# A nanobody against a Streptomyces DUF3562 protein, mutation by mutation

The target was a DUF3562 domain-containing protein from Streptomyces: MPEDSRETAAVREVTERLKSTYAGRRTAQEIEAAVGEAYNHLRDRPVRDFVPVLVERRARRILADLAVTLREGQG

The starting binder was a 116-residue nanobody: EVQLVESGGGLVQPGRSLTLSCAASGFAISLLVMGWYRQAPGKQRELVAAIFYFAISYADSVKGRFTISRDNAKNSIYLQMNSLRPEDTALYYCAAYDSSRGKAYWGQGTQVTVSS

Co-folded model of the target and the binder:
Amino acid sequence: MPEDSRETAAVREVTERLKSTYAGRRTAQEIEAAVGEAYNHLRDRPVRDFVPVLVERRARRILADLAVTLREGQG
Amino acid sequence: EVQLVESGGGLVQPGRSLTLSCAASGFAISLLVMGWYRQAPGKQRELVAAIFYFAISYADSVKGRFTISRDNAKNSIYLQMNSLRPEDTALYYCAAYDSSRGKAYWGQGTQVTVSS
């Protein structure tokens, strides 16, 4: 089998979905970095079935923290 | 004492719909990855759908037809299956996965049969 080509495609779909979700709030580069970090965090985990939802959850948390950090004068 | 109990399976004609339910006890479903697997005779078990916080994932073969949802108040997940096809025929299992411990929990399954 190719190197988990289904897994890689699923993570790419997460990236594209997050680009849509965060349109106007995060750059594509920020989203790709967050997904990349989240995916790398799981690189040695033996159970791979849930990688896409685990990546998305972690990437969303990273992006939320970045939003709070970058969002000045909220109120 | 973790328990997962599936229901809602049955025999249906192609093109029809079914809703599967999974009631969990012994843990709060909001804390774990929840998912549906299926296994057809002679085939490997496959992940159909998973939900964790806001993240949802589907197998390519069911995208656009199946919807996973969660009701934290009822400690339950659901699988809405629309436009059913004969190849969806399988035993469907509810699963919970604790990623921090690497531990999975399984229900006994509910049979879905799609046949004309």

Residues are numbered sequentially along each chain, not by an antibody scheme. The site joined a target loop carrying V47, D49 and F50 to a helix carrying V53, L54, E56 and R57. The binder's CDR2 lay along the helix, while its CDR3 and framework residues Y37 and L47 met the loop. All structures and outcomes here came from computation, not experiment.

Each design was made from, and compared with, the best so far, called the incumbent.

## 1. A104->L

Binder A104, in CDR3, had no steady contact with the target. The predicted effect of A104->L on affinity was highly beneficial, and this design became the incumbent. Leucine packed against target F50, suggesting that the longer nonpolar side chain covered an aromatic surface beyond alanine's reach.

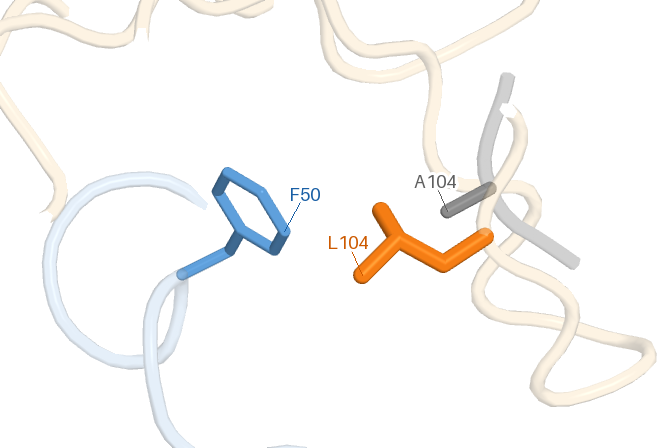
A104->L beside target F50, with the old side chain gray, the new one orange and the target blue. The close-ups each come from a single predicted structure, whose polar contacts are dashed; some don't hold up in repeat predictions, and the text doesn't count them.

## 2. L104->K

Lysine replaced the binder leucine resting on target F50. The variant was predicted to bind less strongly than the incumbent, so leucine stayed. Lysine formed a salt bridge with target D49 but gave up F50. Charged groups must shed water to pair, and the bridge probably could not repay the lost packing.

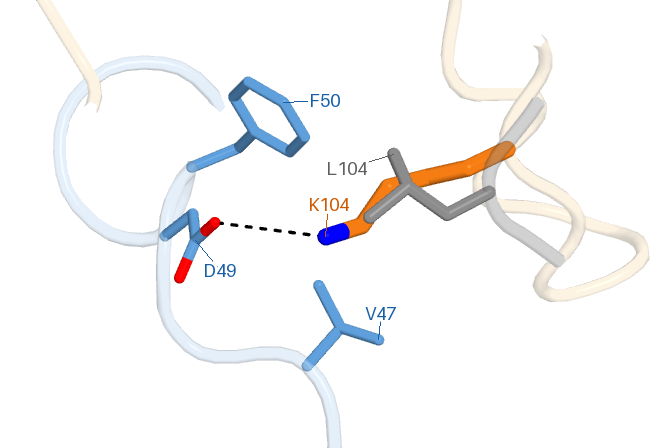
L104->K with target V47, D49 and F50.

## 3. Y97->L

Binder Y97, in CDR3, lay against target V47 and F50. With Y97->L, modelled binding deteriorated sharply, and tyrosine was retained. Leucine kept F50 but lost V47. Elsewhere, binder V33 lost target V53, and binder S99 lost target L54 and a backbone hydrogen bond to target R45. The ring may have helped seat the surrounding interface.

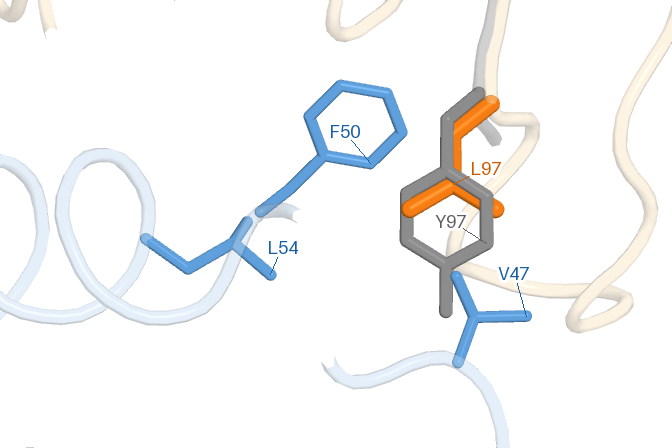
Y97->L with target V47, F50 and L54.

## 4. F52->V

Binder F52, in CDR2, spanned target V53, L54 and R57. In the F52->V variant, the computed association was far weaker than in the incumbent, which stood. The complex could not be modelled reliably, so the new contacts are unknown. A small, branched valine plausibly could not cover the same stretch of helix.

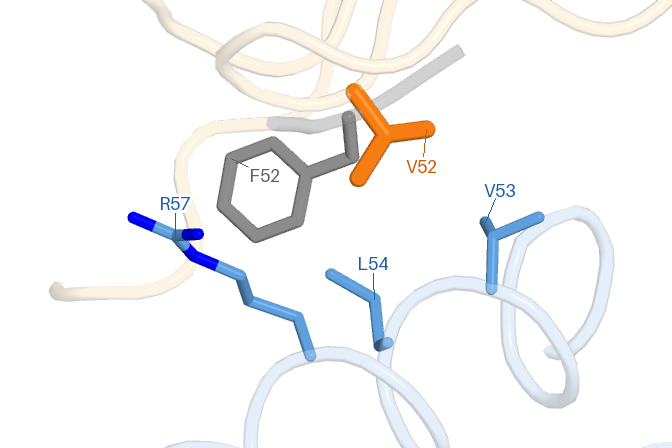
F52->V with target V53, L54 and R57.

## 5. Y53->L

Binder Y53 leaned on target R57. Of the incumbent and the Y53->L variant, the better predicted binder was the incumbent, by a wide margin. Leucine still touched R57, so the contacts alone do not explain the loss. A flat ring may suit arginine's planar, charged end better than an aliphatic chain does.

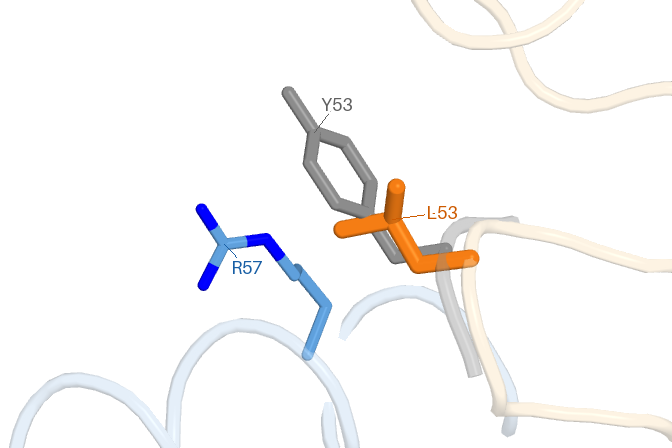
Y53->L beside target R57.

## 6. F54->L

Binder F54, also in CDR2, made no lasting target contact. Bearing F54->L, the nanobody was expected to bind more strongly, and the mutation was carried forward. The new leucine packed against target R60, perhaps because it could settle beside the arginine where the rigid ring had not.

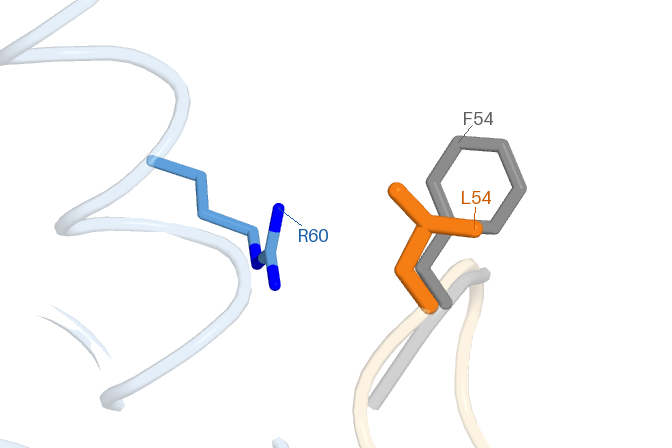
F54->L beside target R60.

## 7. S57->Y

Binder S57, in CDR2, only grazed target P52 and V53. Essentially no effect on affinity was expected from S57->Y, and serine stayed. Tyrosine lay against P52, but binder V33 lost target L54 and binder A50 lost target V53. The gain and losses may have cancelled.

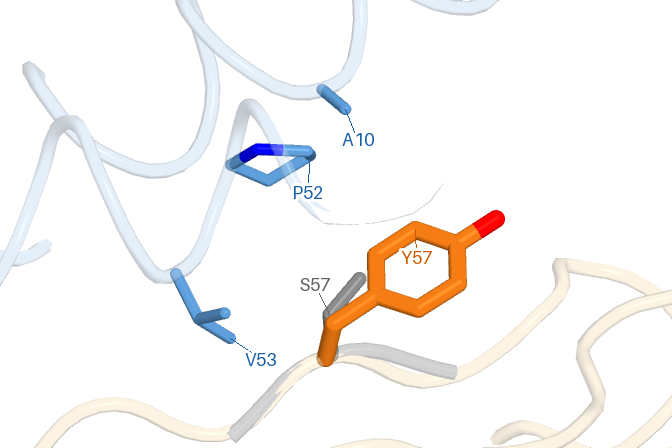
S57->Y with target A10, P52 and V53.

## 8. I29->V and K103->L

Neither binder I29, in CDR1, nor K103, in CDR3, touched the target consistently. With valine and leucine in their respective places, the variant was predicted to bind about as strongly as the incumbent, and neither mutation was kept. The new residues also made no steady contact, which probably explains the tie.

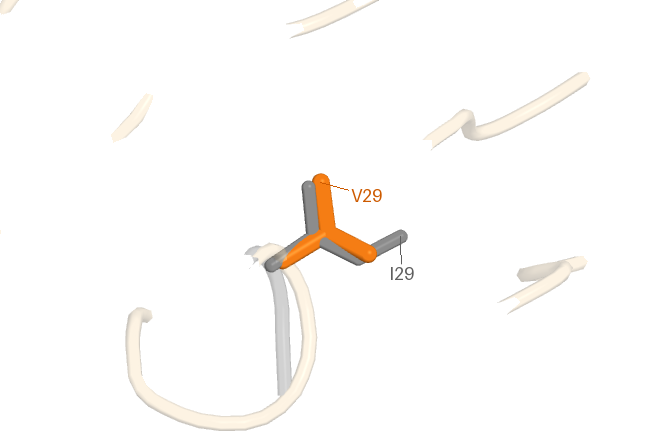
I29->V, with no target residue near enough to draw.

## 9. F52->Y and S99->D

Binder F52 covered target V53, L54 and R57, while binder S99, in CDR3, touched target L54. With F52->Y and S99->D together, modelled binding improved, and both entered the incumbent. Each new residue kept its predecessor's packing partners, and aspartate added packing and a salt bridge with target R45. That charge pair is a plausible cause, but neither mutation was tested alone, so the credit cannot be divided.

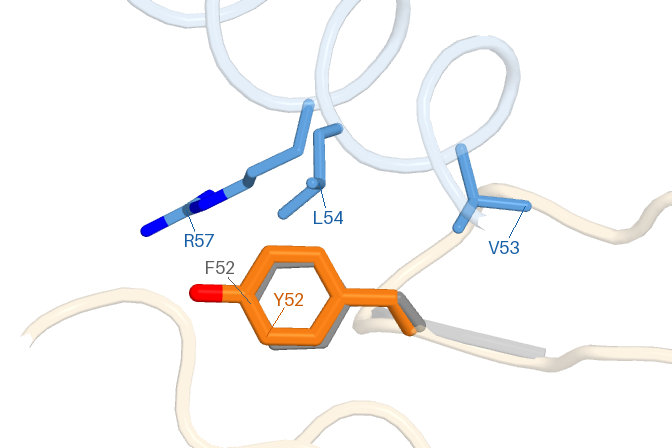
F52->Y with target V53, L54 and R57.

## 10. L104->M

Methionine replaced binder L104, which rested on target F50. In this variant, the computed association was about as strong as in the incumbent, so leucine remained. Methionine also reached F50. Taken with alanine and lysine, this suggests that the position needed nonpolar reach more than one exact shape.

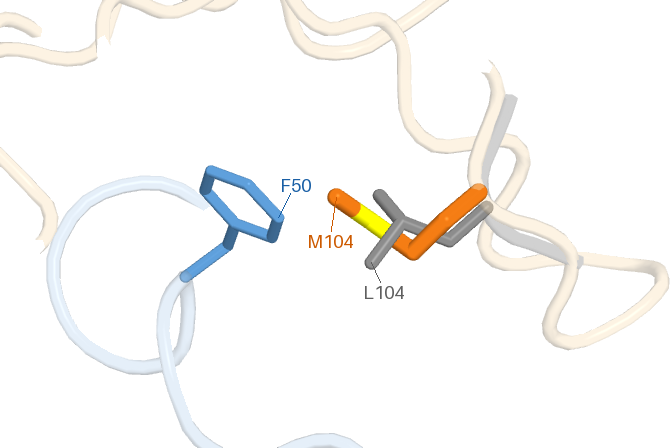
L104->M beside target F50.

## 11. Y52->N

Binder Y52 lay across target V53, L54 and R57. Between the incumbent and Y52->N, the prediction heavily favored the incumbent. Asparagine touched R57 and hydrogen-bonded to the V53 backbone, but no longer packed against target V53 or L54. Binder D99 also lost its packing against target R45. A hydrogen bond was apparently poor compensation for a broad aromatic face.

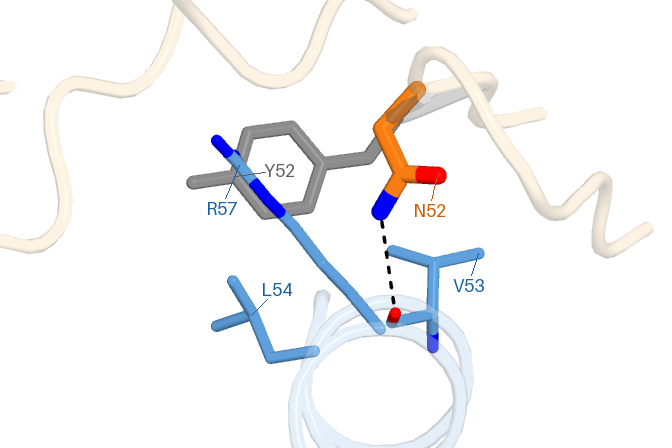
Y52->N with target V53, L54 and R57.

## 12. V33->F and Y52->Q

Binder V33, in CDR1, touched target F50, V53 and L54, and binder Y52 touched target V53, L54 and R57. Bearing V33->F and Y52->Q, the nanobody was expected to bind far less strongly, and both were dropped. No dependable arrangement of the complex emerged. Crowding at binder position 33, loss of the ring at 52, or both could have been responsible.

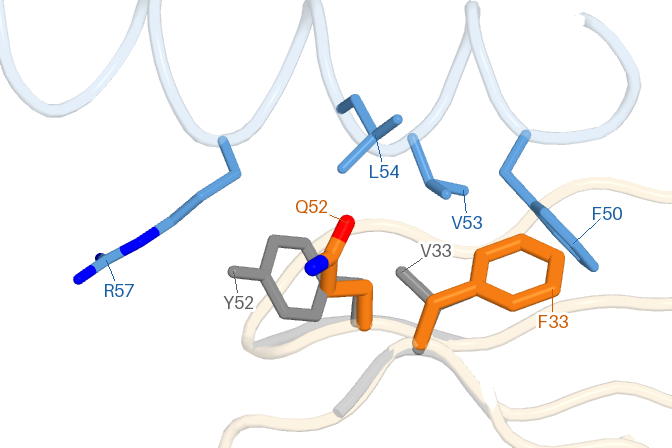
Y52->Q and V33->F laid onto the earlier design's pose, with target F50, V53, L54 and R57.

## 13. L54->I

The binder's L54 sat against target R60. The predicted effect of L54->I on affinity was negligible, and leucine was kept. Isoleucine made the same contact, so this spot seemed indifferent to where the aliphatic chain branched.

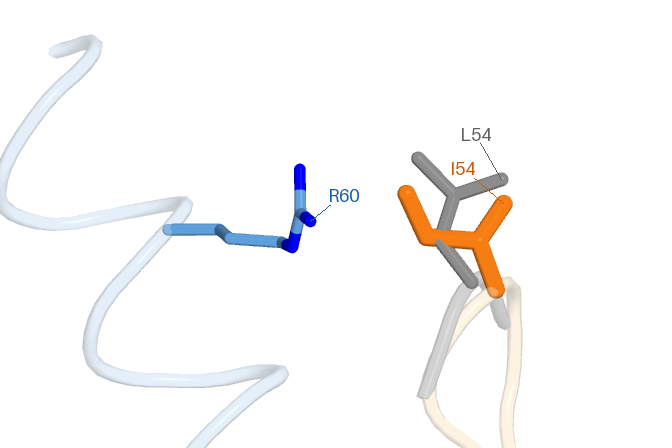
Binder L54->I beside target R60.

## 14. I56->L

Binder I56, in CDR2, only brushed target R17 and V53. The I56->L variant was predicted to bind about as well as the incumbent, which stayed. Leucine brushed the same residues, and such marginal contact probably left little to gain or lose by swapping isomers.

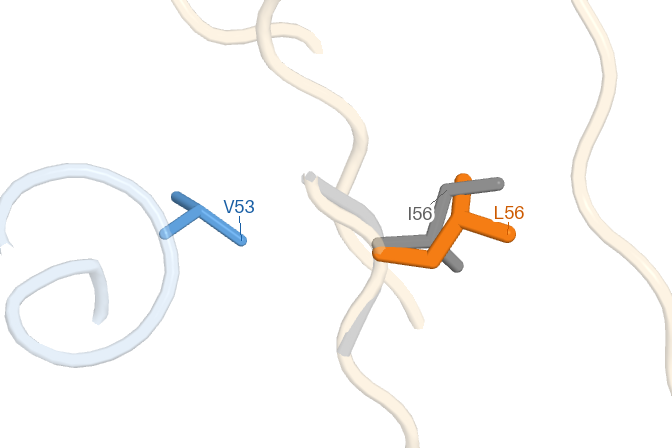
I56->L near target V53.

## 15. A50->L

Binder A50, in CDR2, was tucked against target F50 and V53. With A50->L, modelled binding deteriorated, so alanine remained. Leucine kept both partners, but binder Y37 and L47 lost target F50, and binder Y97 lost target V47. The substitution that had closed a gap at binder position 104 probably acted as a wedge here, where alanine already reached the target.

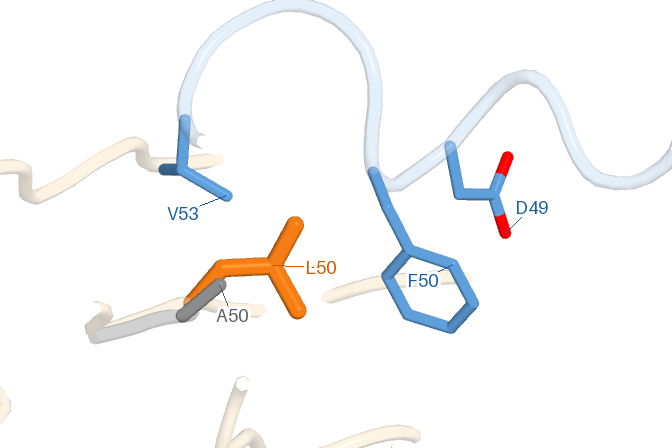
A50->L with target D49, F50 and V53.

## 16. S57->Y

Binder S57, still skimming target P52 and V53, was changed to tyrosine again, now alongside binder Y52 and D99. The computed association was about as strong as in the incumbent, and serine stayed. Tyrosine met P52, this time without losses elsewhere. That weakens the earlier idea of cancellation: more likely, the contact was simply worth little.

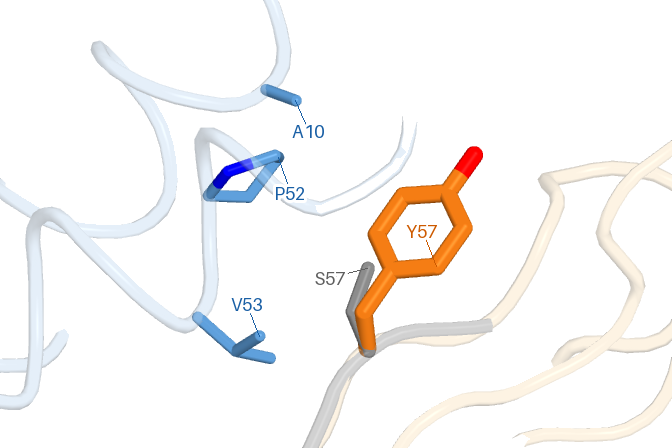
S57->Y with target A10, P52 and V53.

## 17. Y53->G and Y97->L

Binder Y53 contacted target R57, and binder Y97 contacted target V47 and F50. Of the incumbent and the variant with Y53->G and Y97->L, the better predicted binder was the incumbent. Glycine scarcely reached R57, leucine held only F50, and binder V33 lost target V53. Either missing ring could have mattered. The drop was milder than for Y97->L alone in an earlier incumbent, which the contacts do not explain.

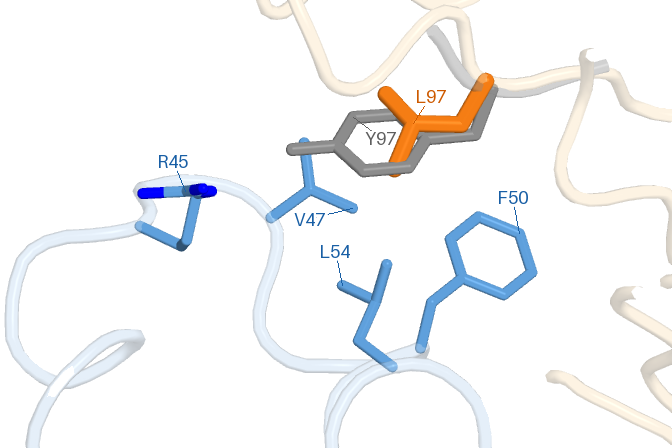
Y97->L with target R45, V47, F50 and L54.

## 18. Y53->F

This mutation removed only the hydroxyl from binder Y53, which lay against target R57. Bearing Y53->F, the nanobody was expected to bind with about unchanged strength, and tyrosine stayed. Phenylalanine kept the contact. Given leucine's result here, the ring appeared to matter more than the hydroxyl.

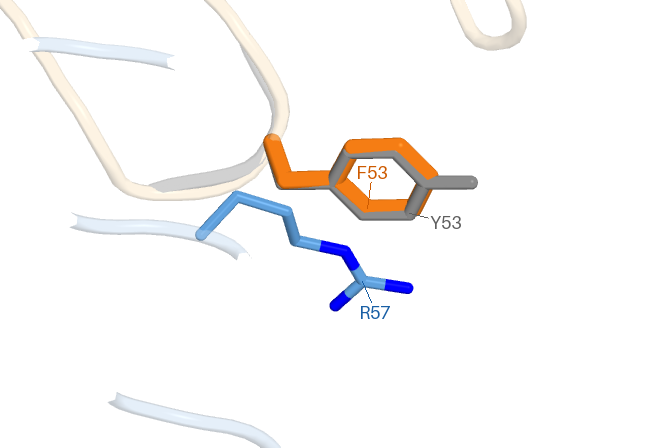
Y53->F beside target R57.

## The best design and what the target wants

The best design overall was design 9: EVQLVESGGGLVQPGRSLTLSCAASGFAISLLVMGWYRQAPGKQRELVAAIYYLAISYADSVKGRFTISRDNAKNSIYLQMNSLRPEDTALYYCAAYDDSRGKLYWGQGTQVTVSS

It carried A104->L, F54->L, F52->Y and S99->D. Its interface was modelled with confidence, and its predicted binding was far better than that of the start.

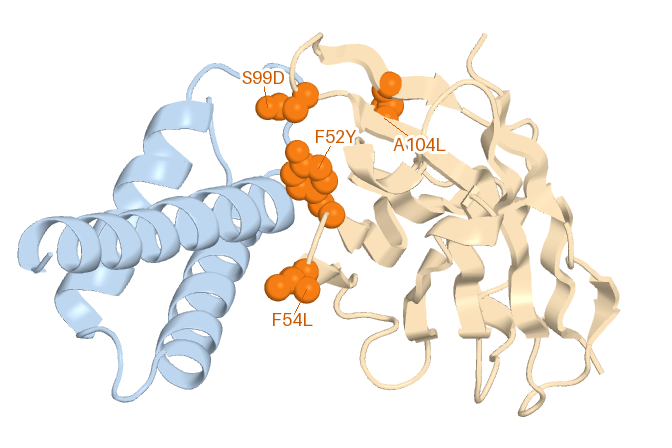
The final complex, with the target pale blue, the binder pale orange and side chains that differ from the start as orange spheres.

The predictions favor a binder that surrounds target F50 with closely fitted, largely nonpolar side chains: leucine or methionine at 104, tyrosine at 97 and a small alanine at 50, alongside binder V33, Y37 and L47. Along the target helix, they favor aromatic rings at binder positions 52 and 53, together covering target V53, L54 and R57, and leucine or isoleucine at binder position 54 against target R60. Aspartate at binder position 99, opposite target R45, was favored, though tested only together with F52->Y.

The predictions argue against replacing the binder's rings at 52, 53 or 97 with smaller aliphatic or polar side chains, adding bulk at 50, or trading nonpolar packing for a salt bridge at 104.